Substitutions in a minibinder against a DUF721 domain-containing protein

The surface covered by the binder was a largely helical face of a DUF721 domain-containing protein from Cytophagia. One target helix offered a strip of nonpolar side chains, while neighboring helices formed a hydrophobic patch bordered by charged residues and accessible backbone. All structures described here were computed models of the complex, and the binding outcomes were predicted from them rather than measured.

Target sequence: MDSPFKSQNSKEHARKNDSQSLKDAIESLLKVYQLESKFQESYISANWEQIVGKPISSRTTEVYVSKEKLFVNINSAPLKKELLLAKQKLIQLINQAANKEIVKDIIFL

Starting binder sequence: MTELEKEVKKLHKELLKEIEKSLKELKKVAEEVKSPEAKKDAKEGIKEAKEIIKKYKKPTPKSLKIIYFLYLRIEFYIEIIQNSKNN

A model of the two together, with the target as the first chain:
């Protein structure tokens, strides 16, 4: 049985590398238990609140995926601006929840 | 207890320590931001996170999955709040 935790890394970024090593170990362990999310095209819209939490979901009026793009309407201009600035992290969060690289870009409606 | 179950327990414990650090950072960043809306969003996110952590304290594979995703969400919140400080 392979240990899901490995810490050897020649690029030493201790603050980030410690966090990334934990993430790698957890993801490997979840794969062993077959607890990875299963993809359905509608999963993101059906689980939007669980993915982004109440502060964002409460200001979301529409969300869907089409042609590898997430289309989202946010009814708060300040929040929309913040999400635009953090677009790449939001894409990572969404794709991690879906356990698949299904969103490549976000279009704010 | 199997080696897998021991690893789940270990990682769950480590993850709870890391998420607590991230929640403290989120609180700190939220206090520094001037936007009342961003402060409110951060406080709501912290409250929601604490409820989820309380619900999934038992070190099971499902709890590990749920707490892990919550951890990723908190990291995302820190980023969006930090971006609002620059604007």
């Amino acid at each position: 049985m392979d240990s899901p935790f490995k810490s050897q890394n020649s690029k030493e970024h201790a603050r980030k590398n410690d966090s990334q090593s934990l993430k790698d170990a957890i993801e490997s362990l979840l794969k062993v238990y077959q607890l990875e999310s299963k993809f359905q095209e509608s999963y993101i819209s059906a689980n939007w609140e669980q993915i982004v939490g109440k502060p964002i979901s409460s200001r979301t009026t529409e969300v869907y995926v089409s042609k590898e793009k997430l289309f989202v309407n946010i009814n708060s201009a300040p929040l929309k601006k913040e999400l635009l600035l953090a677009k790449q992290k939001l894409i990572q969060l969404i794709n991690q929840a879906a356990n698949k690289e299904i969103v490549k870009d976000i279009i704010f409606l | 207890m199997t080696e897998l179950e021991k690893e789940v327990k270990k990682l769950h414990k480590e993850l709870l320590k890391e998420i607590e650090k991230s929640l403290k950072e989120l609180k700190k960043v939220a206090e520094e931001v001037k936007s009342p809306e961003a402060k409110k969003d951060a406080k709501e996110g912290i409250k929601e996170a604490k409820e989820i952590i309380k619900k999934y304290k038992k070190p099971t594979p499902k709890s590990l999955k749920i707490i892990y995703f919550l951890y990723l969400r908190i990291e995302f919140y820190i980023e969006i709040i930090q971006n609002s400080k620059n604007n």

The binder had 87 residues in three helices. Its first helix lay along the target's strip from L22 to Y33, its second passed target K54, P55 and R59, and its third ran across the site from the strip to the patch around target L83, L90 and L93. Each variant was made from the running best, initially this starting design, and compared with it.

K65R and E75N, made together in the third helix, were predicted to leave binding about the same. Arginine kept the lysine's contact with target L30, but hydrogen bonded to the backbone of target A97 instead of L35. Asparagine gave up the glutamate's salt bridge with target K23. That bridge may have been dispensable, although the substitutions could have offset each other. Neither was kept.

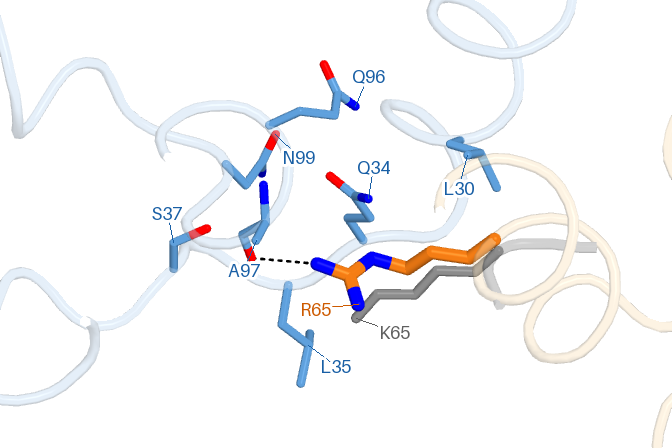
K65R is shown near target L30, L35 and A97, with the old side chain in gray, the new one in orange and target residues in blue. The close-ups each come from a single predicted structure, whose polar contacts are dashed; some don't hold up in repeat predictions, and the text doesn't count them.

E18D, in the first helix, made little difference to predicted binding and was set aside. Glutamate had rested against target L22, whereas the shorter aspartate only grazed L22 and S19, suggesting that this peripheral contact contributed little.

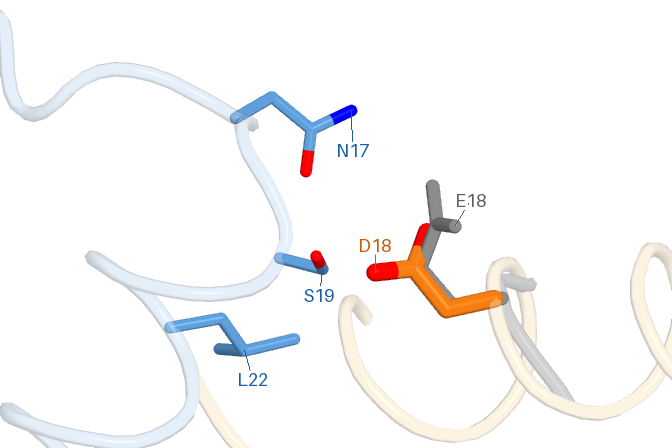
E18D is shown with target N17, S19 and L22.

R73V, in the third helix, was predicted to weaken binding. Arginine had hydrogen bonded to the backbone of target Q50 and lain against V52 and G53. Valine, which is short and has no side-chain donor, touched target L93 instead. The loss of reach and hydrogen bonding was a likely cause, and the starting design remained the running best.

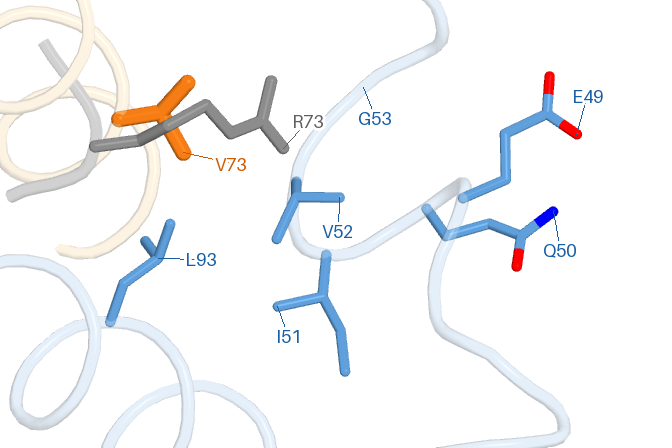
R73V is shown with target Q50, V52, G53 and L93.

Pairing L11E in the first helix with G45S in the second left predicted binding essentially unchanged. Glutamate retained the leucine's contacts with target A25 and L29, presumably through the nonpolar part of its side chain, but lost I26. Serine, like glycine, only brushed target P55. The pair was not carried forward.

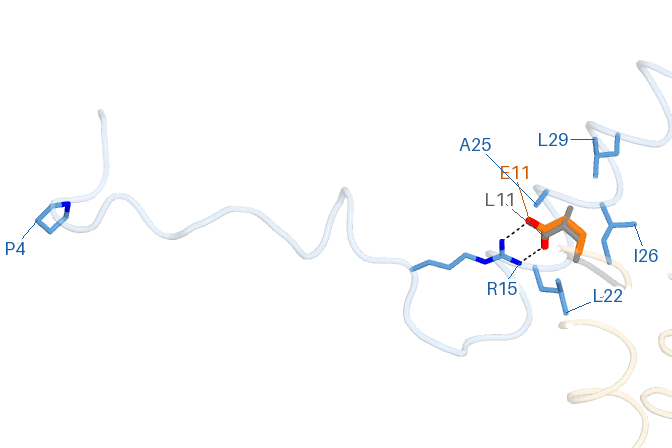
L11E is shown with target A25, I26 and L29.

With E14N in the first helix and F69Y in the third, predicted binding stayed level with the running best. Asparagine met target L22 as glutamate had. Tyrosine kept target A97 but lost the phenylalanine's contacts with I51 and L93, hinting that these were not essential. Both substitutions were dropped.

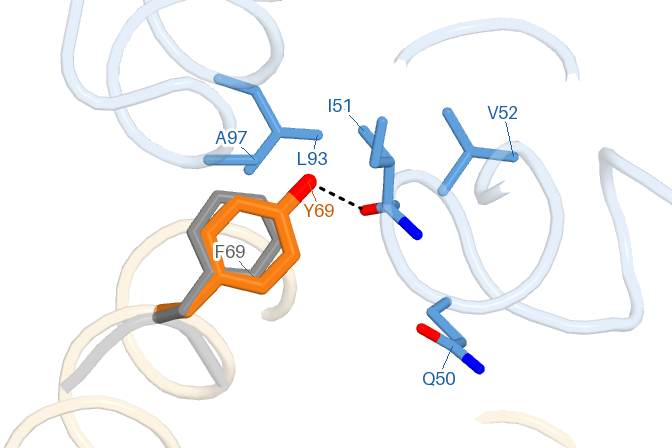
F69Y is shown with target I51, L93 and A97.

N83I, near the end of the third helix, was predicted to strengthen binding. Asparagine had touched target L85, and isoleucine covered both L85 and A86. A hydrophobic side chain probably suited these nonpolar neighbors better than an amide, which is costly to remove from water. Elsewhere, binder F69 lost contact with target I51 and L93, and binder F76 with target I56. This variant became the running best.

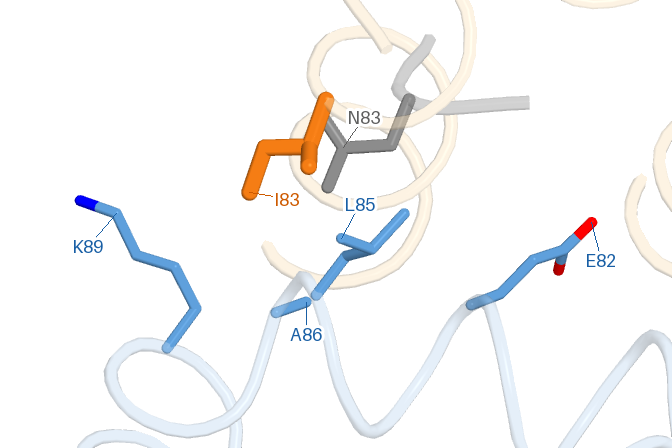
N83I is shown with target E82, L85, A86 and K89.

E79W, one turn earlier in the same helix, had no appreciable effect on predicted binding. Tryptophan preserved the glutamate's contact with target K89 and added A86. The extra nonpolar contact may have been balanced by the loss of a negative charge near the lysine. E79 was retained.

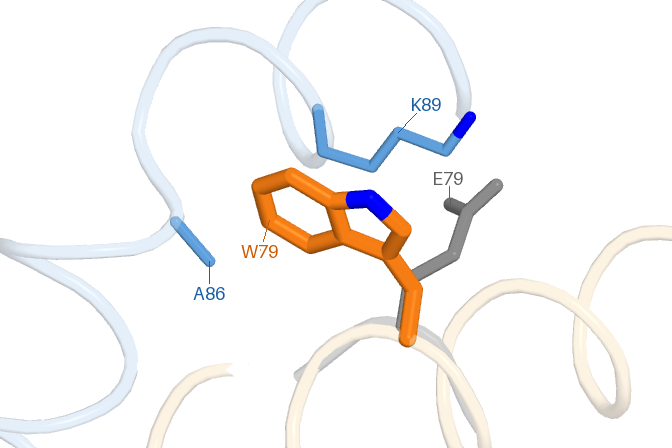
E79W is shown with target A86 and K89.

Stronger binding was predicted for I80L, also in the third helix. Isoleucine had leaned on target A86, whereas leucine settled against target E82 and L83. The two side chains have the same size and similar hydrophobicity, so the benefit probably came from shape, with leucine branching farther from the backbone. Its greater preference for helices may also have helped. I80L joined N83I in the running best.

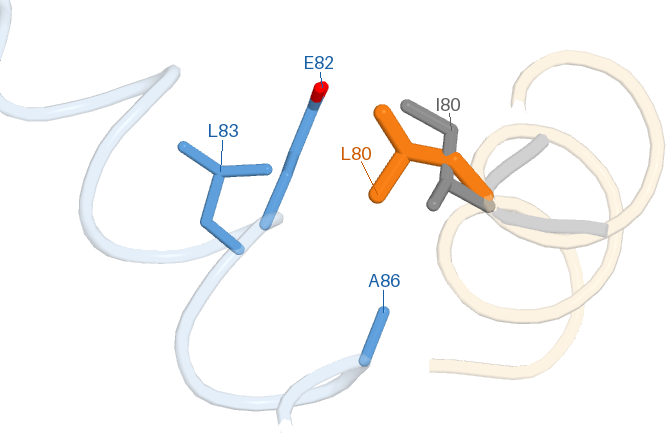
I80L is shown with target E82, L83 and A86.

E48K, in the second helix, was predicted to weaken binding sharply. Glutamate had lain against target K54 and hydrogen bonded to its backbone, despite the like charge of target E49 nearby. Lysine made no stable contact, and binder R73 also lost its contacts with target V52 and G53. A lysine side chain cannot accept a backbone hydrogen bond and may have been repelled by K54. The substitution was rejected.

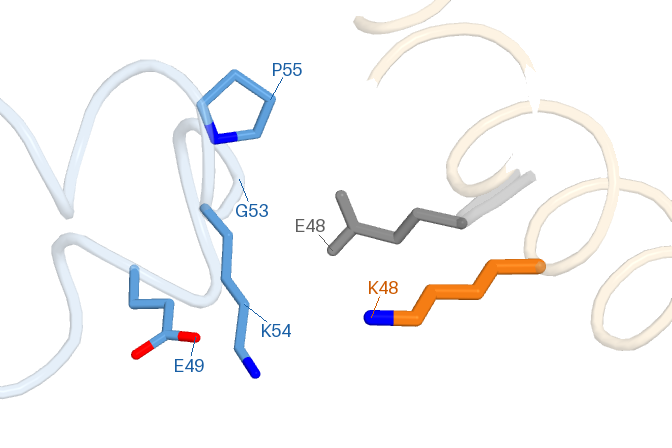
E48K is shown with target E49, G53, K54 and P55.

For R73E, predicted binding was much weaker. Glutamate only skimmed target Q50, I51 and L93, and could not donate the hydrogen bond that arginine had made to the Q50 backbone. Binder E48 also lost its hold on target K54, suggesting that E48 and R73 supported each other along this stretch of the target. The running best was unchanged.

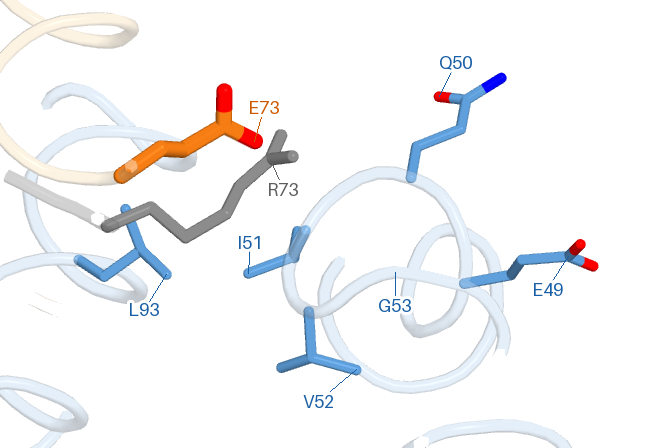
R73E is shown with target E49, Q50, I51 and L93.

F76Y, in the third helix, was predicted to weaken binding greatly and was not kept. Phenylalanine had sat among target L83, K89, L90 and L93. Tyrosine kept all these neighbors and added A86, so its contacts alone did not explain the result. A plausible reason was the cost of burying a hydroxyl group in a leucine-lined pocket.

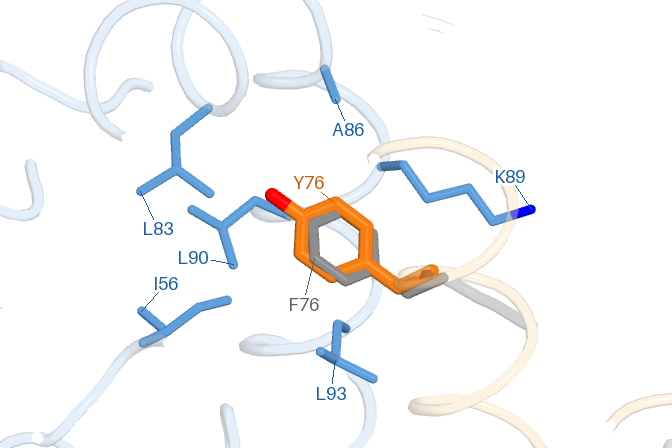
F76Y is shown with target L83, A86, K89, L90 and L93.

Together, F69I and R73H were predicted to weaken binding. Isoleucine touched target Q50 in place of A97. Histidine preserved the arginine's contacts, including the hydrogen bond to the Q50 backbone, and added target I51 and L93. However, binder E48 and Y77 lost their hydrogen bonds to the backbone of target K54 and V52, respectively. Those losses may have accounted for the decline, which could not be assigned to either substitution alone. Neither was carried forward.

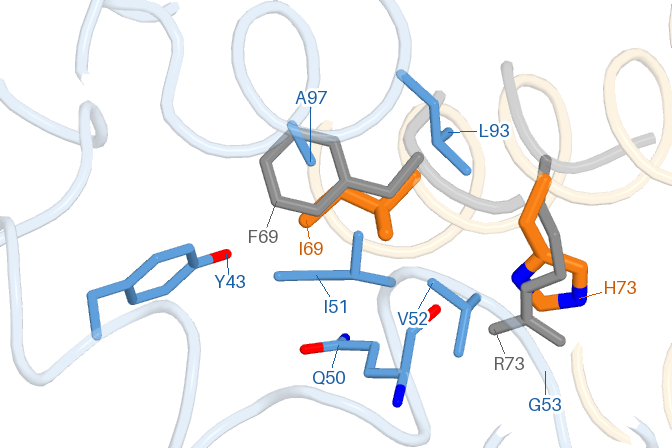
R73H and F69I are shown with target Q50, I51, V52, G53, L93 and A97.

A large loss of binding strength was predicted for R73Y. The ring lay against target V52 and L93 but lacked the arginine's hydrogen bond to Q50, and the salt bridge between binder D41 and target R59 also disappeared. Aromatic bulk was apparently no replacement for a long, flexible donor, and R73 stayed.

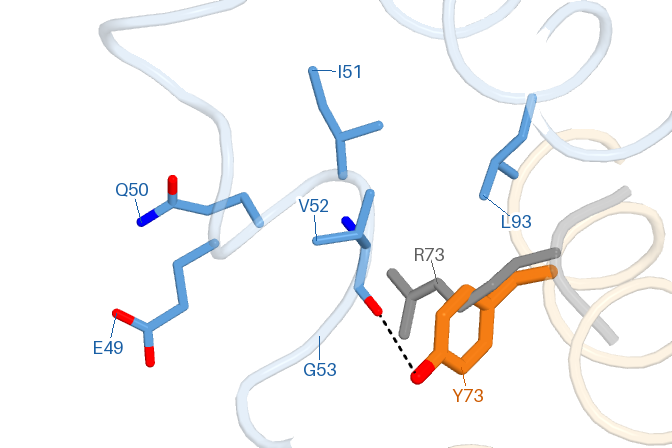
R73Y is shown with target Q50, V52, G53 and L93.

E48L was predicted to weaken binding and was discarded. Leucine removed the like-charge pairing with target E49, but lost the hydrogen bond to the K54 backbone and found no steady partner. Taken with E48K, this suggested that the glutamate's interactions with K54 outweighed any repulsion from E49, and that a positive charge here added a further penalty.

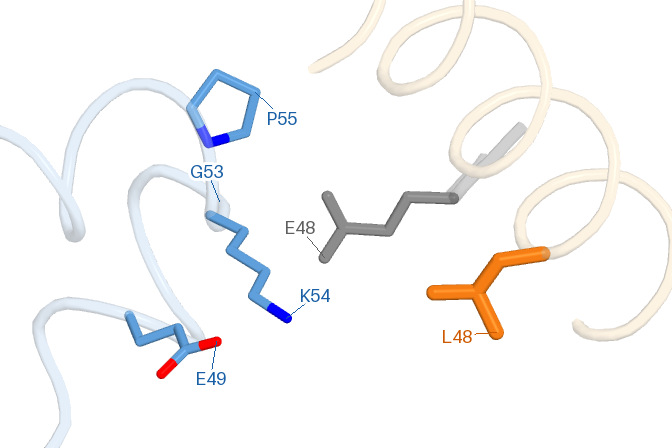
E48L is shown with target E49, K54 and P55.

Weaker binding was predicted for K65A. Alanine still touched target L30, but lost the lysine's contact with L35 and the hydrogen bond to its backbone. Since arginine had been tolerated alongside E75N, the position seemed to favor a long, basic side chain able to reach the target backbone. K65 was retained.

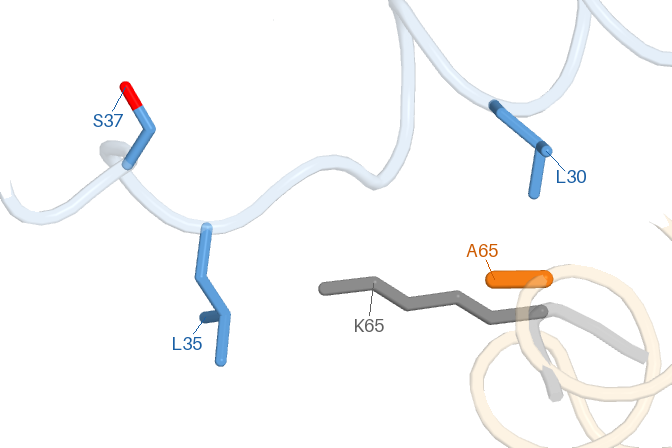
K65A is shown with target L30, L35 and S37.

R73T was predicted to weaken binding severely. Threonine made only glancing contact with target L93 and none of the arginine's interactions with Q50, V52 and G53. Although its hydroxyl can donate a hydrogen bond, it was probably too short to span the gap. The running best stood.

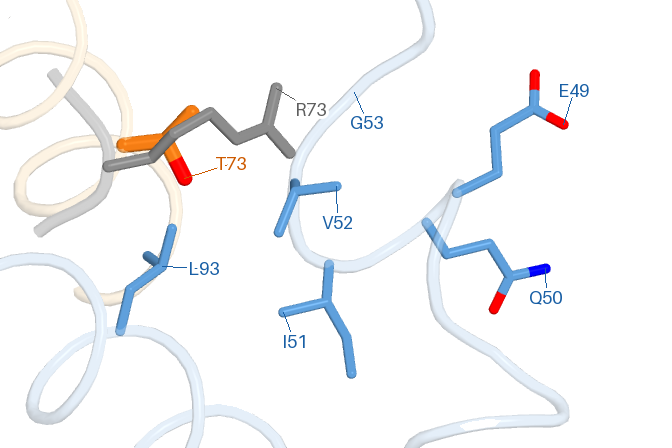
R73T is shown with target Q50, V52, G53 and L93.

Combining E44A in the second helix with F76N in the third gave far weaker predicted binding. Glutamate had touched target P55, and phenylalanine had filled the leucine-lined pocket. The variant could not be placed reliably on the target, so its new contacts were unknown. A small, polar residue in that pocket was a likely cause, given the result for F76Y, but a contribution from E44A could not be excluded. Both were dropped.

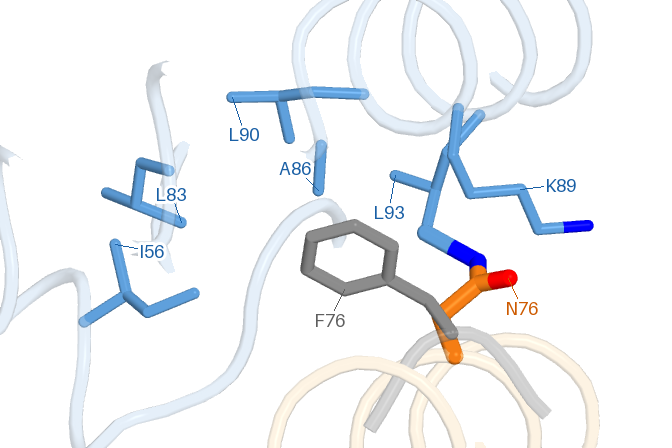
F76N is shown with target L83, K89, L90 and L93.

L11V left predicted binding about where it was and was not adopted. Valine kept the leucine's contacts with target I26 and L29 but lost A25, while binder L64 gained contact with L29. As with the variant containing L11E, partial coverage of the strip from this position appeared sufficient.

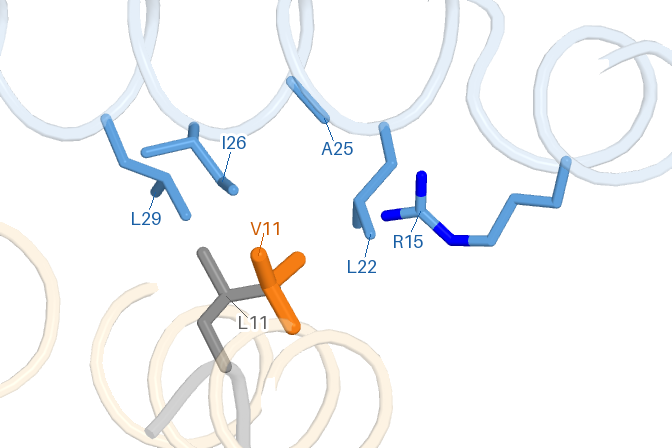
L11V is shown with target A25, I26 and L29.

F69V and S84A, both in the third helix, were together predicted to strengthen binding. Valine kept the phenylalanine's contact with target A97 and added Q50, while alanine only grazed target E82, against which serine had rested. Binder L64 gained contact with target L30, and binder K65 moved its hydrogen bond from the backbone of target L35 to that of A97. A smaller residue at 69 may have let the helix settle differently, and alanine may have stabilized it, but neither substitution was tested alone. Both were carried forward.

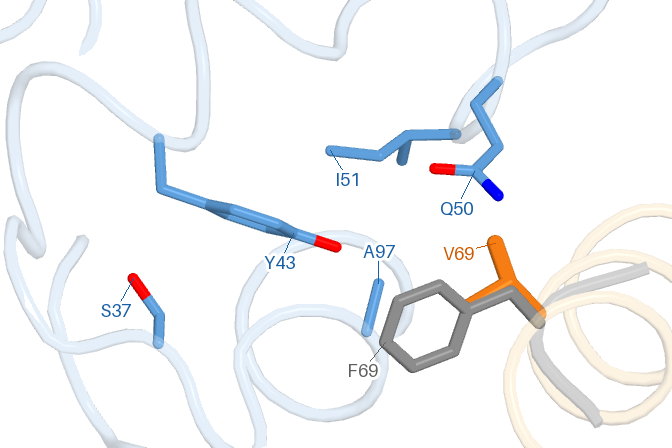
F69V is shown with target Y43, Q50, I51 and A97.

The best design overall therefore carried F69V, I80L, N83I and S84A. It was predicted to bind far more strongly than the starting design, and its interface was modeled with confidence.

Final binder sequence: MTELEKEVKKLHKELLKEIEKSLKELKKVAEEVKSPEAKKDAKEGIKEAKEIIKKYKKPTPKSLKIIYVLYLRIEFYIELIQIAKNN

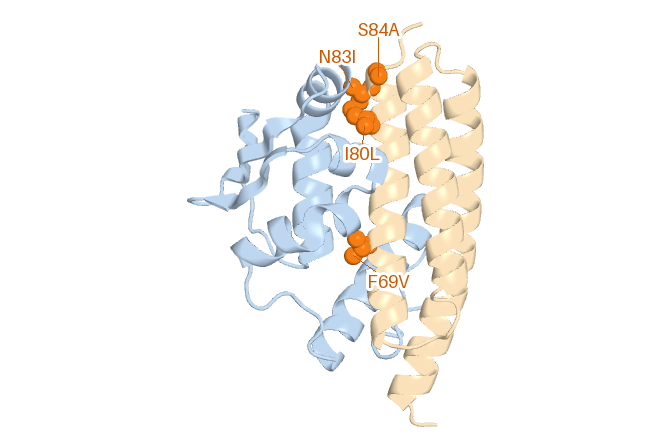
The final complex is shown with the target in pale blue, the binder in pale orange and the side chains that differ from the start as orange spheres.

The predictions favored a binder with phenylalanine at 76 in the target's leucine-lined pocket, and with arginine at 73, glutamate at 48 and a long, basic residue at 65 hydrogen bonding to the target backbone. They also favored leucine at binder position 80 and isoleucine at 83 against the target's E82 to A86 stretch, along with the pairing of valine at 69 and alanine at 84. Binder positions 11, 14, 18, 45, 75 and 79 tolerated the substitutions tried, some only in pairs. The changes to avoid were adding a polar group at 76, replacing the arginine at 73, placing a positive or nonpolar side chain at 48, and trimming 65 to alanine.